# Side-chain replacements in a minibinder against NrdR

The target was the transcriptional repressor NrdR from Desulfatibacillum aliphaticivorans.

Target sequence: MKCPYCGETEDKVIDSRQGKEADVIRRRRECLSCSRRFTTYEKVEDMPLVIIKKDGRREVFNGEKVRAGMLRACEKRNISVHVIDEFIEQLERDLRETGEKEVPSHQVGEAIMNKLHELDDVAYVRFASVYREFKHVNDFISELKYLLKQQQKGGK

Starting binder: DPAERLRRFLEPLREIFRLLALIFFRGGGGDPERRRREERRFEEFMRRMAERLRRADGEDAQQEAFREAIHFLFRNLFEALQ

Every structure and binding outcome here came from computation, and nothing was measured.

## E15H/L19F

E15H/L19F was inferior to the starting design by the score. In the binder's first helix, E15 had rested against target I141, and L19 against target I141, L144 and K145. The variant could not be placed reliably. Rigid rings may have fitted that helical surface poorly, but neither replacement was tested alone.

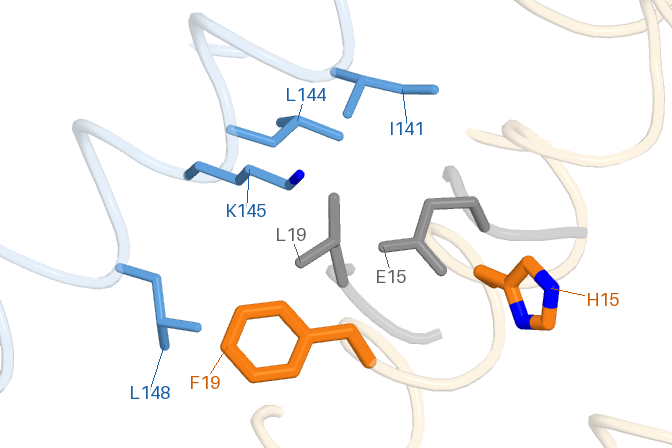
L19F and E15H overlaid on the earlier pose near target I141, L144, K145 and L148, with old side chains gray, new ones orange and target residues blue. Only one of the repeated predictions is pictured each time, with dashes for its possible hydrogen bonds; a bond that most other predictions lack is treated as absent in the text.

## P12E/F24Y

P12E/F24Y was predicted to strengthen binding greatly and became the incumbent. In the first helix, P12 had touched only target V137, whereas E12 also reached I141. Y24 kept the phenylalanine's contact with target V122, gave up V125 and hydrogen bonded to R126. Elsewhere, binder F9 met target V137 and binder L19 met target L148.

Removing a proline may have steadied the helix, while tyrosine's hydroxyl suited a spot where hydrophobic surface meets an arginine. The credit could not be divided between them.

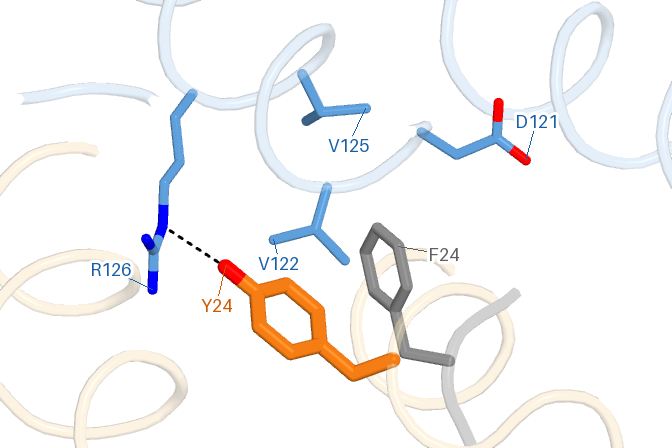
F24Y beside target D121, V122, V125 and R126.

## R26Y

R26Y was far inferior by the score. Binder R26, in the loop after the first helix, had only grazed target Q151. Tyrosine lay against that residue and hydrogen bonded to its backbone, so the contacts did not explain the setback. Losing the positive charge was one possible cause.

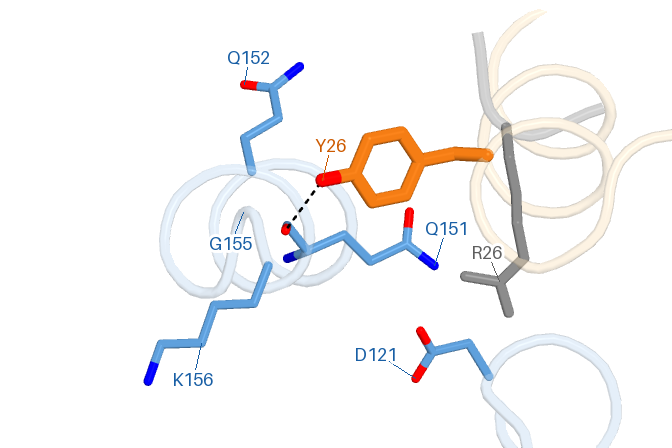
R26Y with target D121, Q151, Q152, G155 and K156.

## L22R/F78D

L22R/F78D was predicted to strengthen binding, and both replacements were carried forward. R22, in the first helix, preserved leucine's contact with target L148. In the third helix, F78 had lacked a consistent partner, but D78 formed a salt bridge with target R126 and touched K76, which binder Q82 no longer reached. Trading an idle hydrophobic ring for a complementary charge was a plausible explanation, although R22 may have contributed.

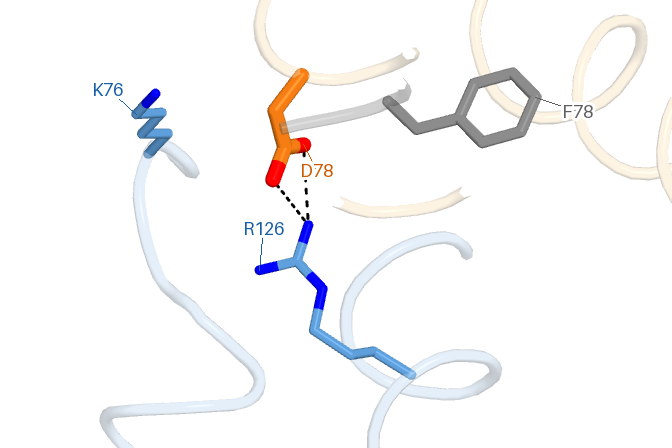
F78D beside target K76 and R126.

## Y24N/Q63N

With Y24N/Q63N, predicted binding weakened sharply. Binder Y24 had contacted target V122 and hydrogen bonded to R126, while Q63, in the third helix, had hydrogen bonded to the backbone of target K135. No dependable binding arrangement emerged. Asparagine is shorter than either residue and a poorer helix former, so reach or helix stability may have suffered.

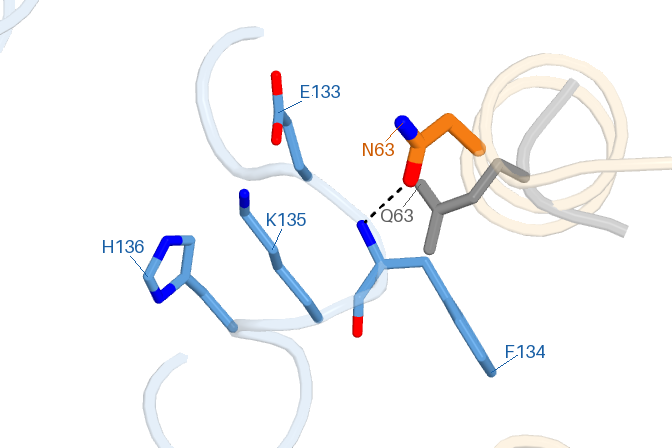
Q63N near target E133, F134, K135 and H136.

## E12L/L19P

E12L/L19P proved far inferior by the score. Binder E12 had lain against target V137 and I141, and L19 had spanned target I141, L144, K145 and L148. The variant's position on the target was uncertain. Proline in mid-helix was the likelier culprit, since it removes a backbone hydrogen bond, but the pairing left that unproven.

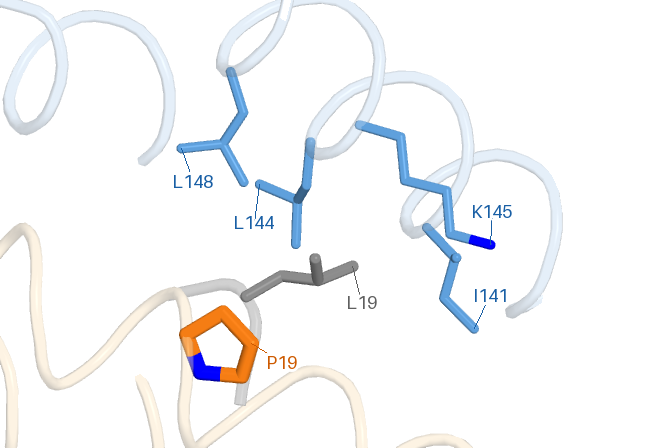
L19P overlaid on the earlier pose, facing target I141, L144, K145 and L148.

## I16L

I16L was superior by the score and became the new incumbent. In the middle of the binder's first helix, leucine retained isoleucine's contacts with target V137, F140 and I141 but let go of L144. Binder L13, L20 and F66 picked up target V137, V125 and H136, respectively, while binder D78 lost target K76.

This replacement came alone, so the gain belonged to it. Leucine branches farther from the backbone and favors helices more than isoleucine does, which may have let its neighbors settle more closely against the target.

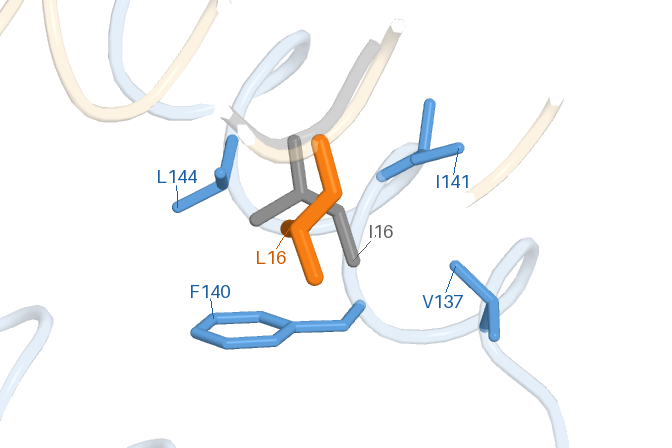
I16L among target V137, F140, I141 and L144.

## Q62Y/F66G

Q62Y/F66G weakened predicted binding by a wide margin. In the third helix, Q62 had lacked a stable partner, whereas F66 had covered target F134, K135, H136, V137 and F140. Both Y62 and G66 merely brushed V137. The binder shifted, with its E12 leaving target V137 and forming a salt bridge to K145. Glycine probably removed an anchor that neither the tyrosine nor the new bridge could replace.

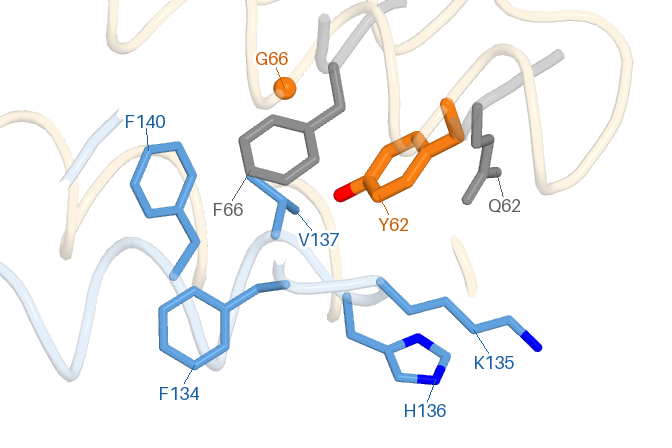
F66G and Q62Y near target F134, K135, H136, V137 and F140.

## L20E/I23M

By the score, L20E/I23M was much inferior to the incumbent. In the first helix, L20 had touched target V125 and L144, and I23 had nestled among target D121, L144, L147 and L148. The prediction gave no trustworthy placement. Burying glutamate against hydrophobic side chains would be costly, though the more flexible methionine may also have hurt.

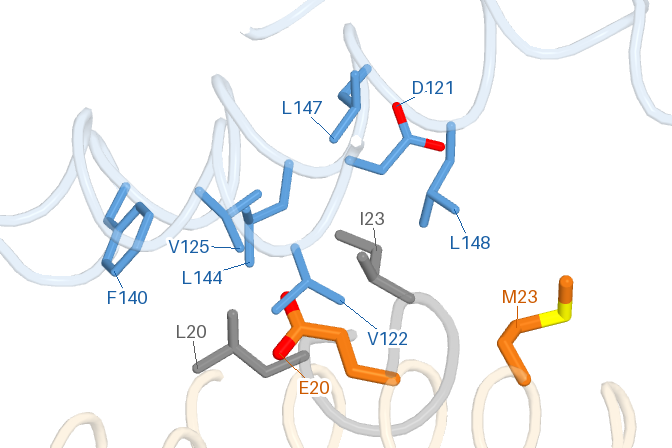
I23M and L20E overlaid on the earlier pose near target D121, V122, V125, F140, L144, L147 and L148.

## R26K

R26K left predicted binding essentially unchanged, and the incumbent stayed. By this stage, binder R26 formed a salt bridge with target D121 and touched Q151. Lysine did both, suggesting that either long, positive side chain could serve. Binder Q63 lost its hydrogen bond to the backbone of target K135 without evident cost.

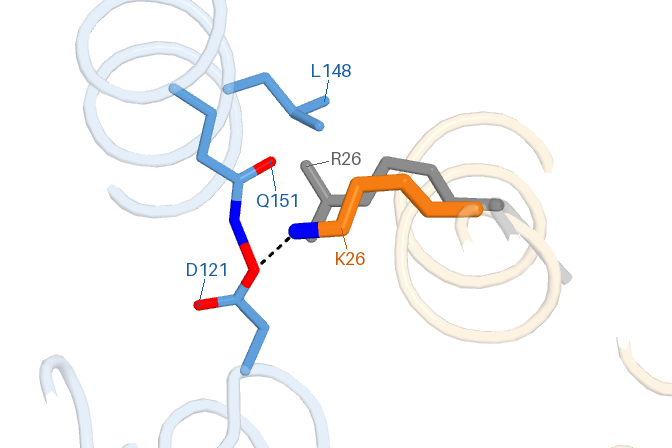
R26K beside target D121, L148 and Q151.

## L16W/R26Y

L16W/R26Y was predicted to weaken binding severely. Binder L16 had fitted against target V137, F140 and I141, and R26 had paired with target D121. The variant found no convincing fit. Tryptophan may have crowded the interface, but R26Y had already done badly alone in an earlier background, so the effect of W16 remained unclear.

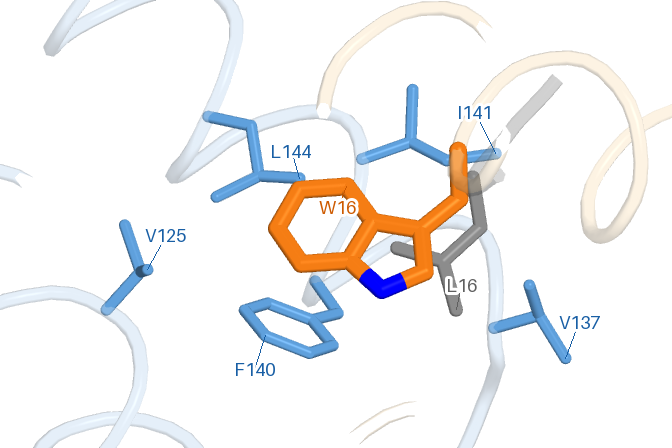
L16W overlaid on the earlier pose near target V125, V137, F140, I141 and L144.

## L13P/F74M

The score rated L13P/F74M far inferior. Binder L13, in the first helix, had touched target V137, while F74, in the third, had lain across target V125, R126, S129 and F140. The complex could not be modelled with confidence. Proline could have distorted one helix while loss of the ring loosened the other's hold.

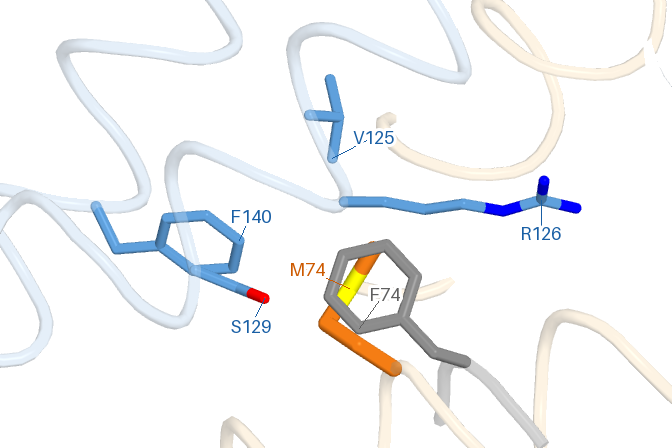
F74M near target V125, R126, S129 and F140.

## E12M/F74M

E12M/F74M was inferior by the score. Binder M12 preserved glutamate's contacts with target V137 and I141. M74 kept target V125 and S129 but lost R126 and F140, and binder Q63 lost its hydrogen bond to target K135. The lost contacts pointed toward position 74, where a flat ring can meet both an arginine and another aromatic. The milder setback than with L13P/F74M also suggested that proline had added damage there.

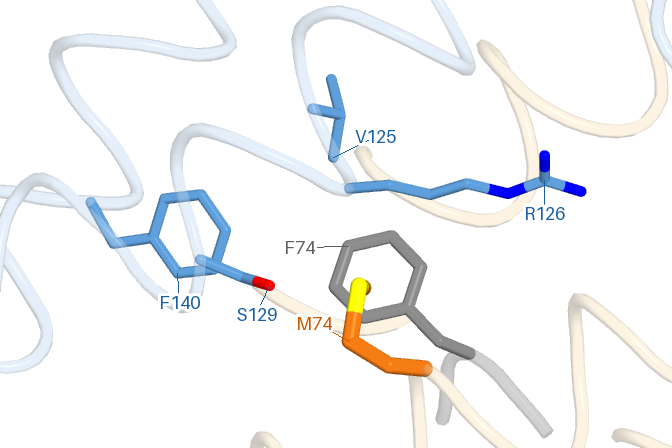
F74M with target V125, R126, S129 and F140.

## F66L/D78W

For F66L/D78W, the prediction was much weaker binding. Binder L66 held on to target H136 and V137 but no longer reached F134, K135 or F140. W78 touched target K76 in place of the salt bridge to R126, and binder Q63's hydrogen bond disappeared. Either the smaller hydrophobic anchor or the missing charge could have accounted for the decline.

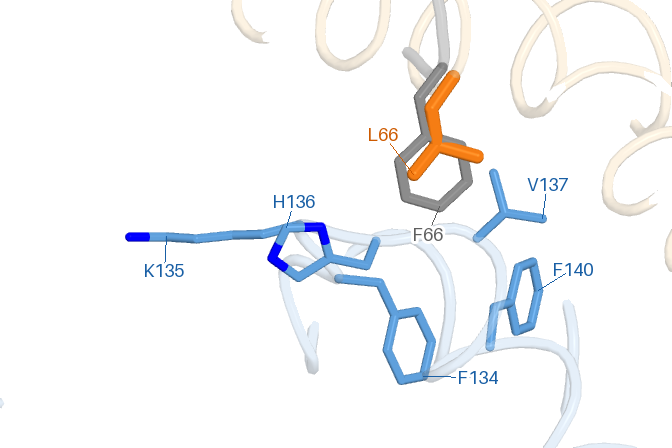
F66L beside target F134, K135, H136, V137 and F140.

## L16A/L19E

L16A/L19E came out far inferior by the score. Between them, the two binder leucines had covered target V137, F140, I141, L144 and K145. No reliable placement remained. Alanine probably left a gap, and glutamate would have put charge against a mostly hydrophobic surface, despite the nearby lysine.

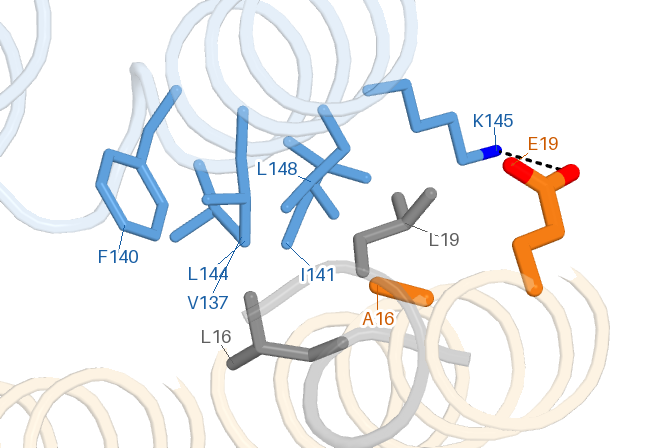
L16A and L19E near target V137, F140, I141, L144, K145 and L148.

## D78Y

D78Y greatly weakened predicted binding. Binder D78 had formed a salt bridge with target R126. Tyrosine instead lay against target E75, K76 and R77 and hydrogen bonded to their backbone. As a lone replacement, it showed that these added contacts did not make up for losing aspartate. The results with phenylalanine and tryptophan were also consistent with a preference for negative charge over an aromatic here.

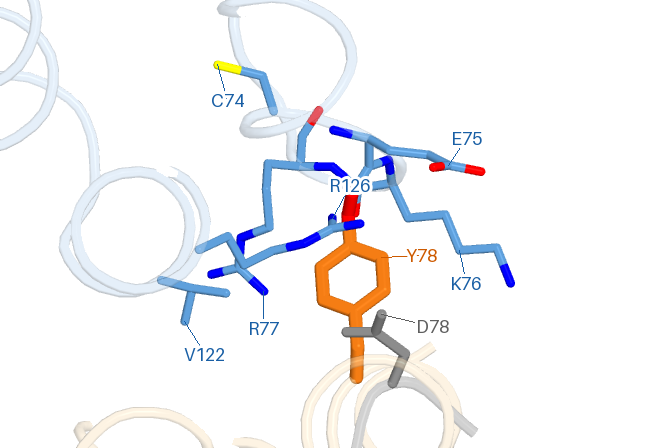
D78Y with target C74, E75, K76, R77, V122 and R126.

## L20R/Q63V

L20R/Q63V was markedly inferior by the score. Binder L20 had sat against target V125 and L144, and Q63 had hydrogen bonded to the backbone of target K135. The binding mode became uncertain. Valine cannot make that side-chain bond, but R26K had shed it harmlessly. Suspicion therefore fell more on burying a charge at position 20, as with L20E, though neither charge was tested alone.

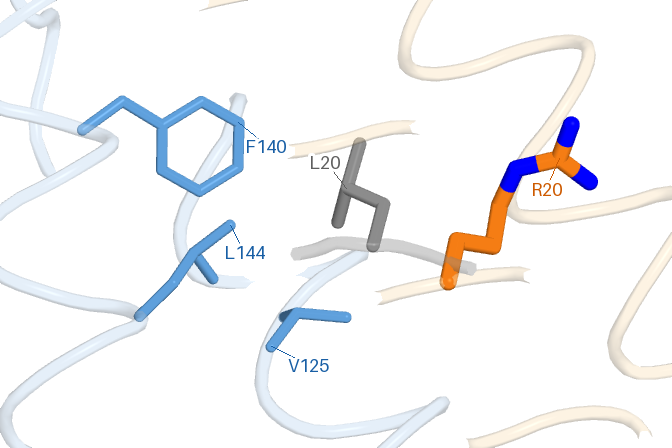
L20R overlaid on the earlier pose near target V125, F140 and L144.

## The final design

The best design overall was the incumbent established by I16L, carrying P12E/I16L/L22R/F24Y/F78D. It was far superior to the start by the score, and its interface was predicted with confidence.

Final binder: DPAERLRRFLEELRELFRLLARIYFRGGGGDPERRRREERRFEEFMRRMAERLRRADGEDAQQEAFREAIHFLFRNLDEALQ

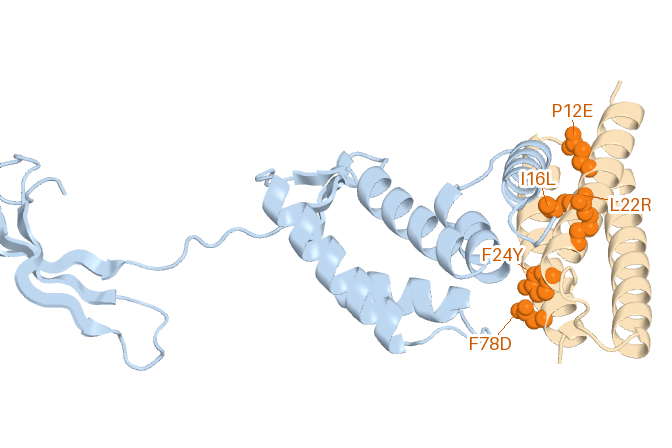
The whole final complex, with the target pale blue, the binder pale orange and side chains that differ from the start shown as orange spheres.

## What the target wants from a binder

The predictions favored a hydrophobic face on the first helix, with binder L16, L19, L20 and I23 covering target V125, V137, F140, I141, L144, L147 and L148. Leucine was preferred to isoleucine at position 16. On the third helix, they favored phenylalanine at 66, against target F134 through V137, and at 74, against target V125, R126 and S129, with both rings reaching target F140.

Around that core, they favored aspartate at binder position 78 for target R126, and arginine or lysine at 26 for target D121. Binder E12, R22 and Y24 arrived in successful pairs, so their individual value was less certain, and the hydrogen bond from Y24 was absent in the final model.

The predictions disfavored tyrosine at 26 or 78, even where it added hydrogen bonds. On evidence from paired replacements, they also argued against prolines in the first helix, charges at 19 or 20, much larger or smaller residues at 16, and giving up the rings at 66 and 74.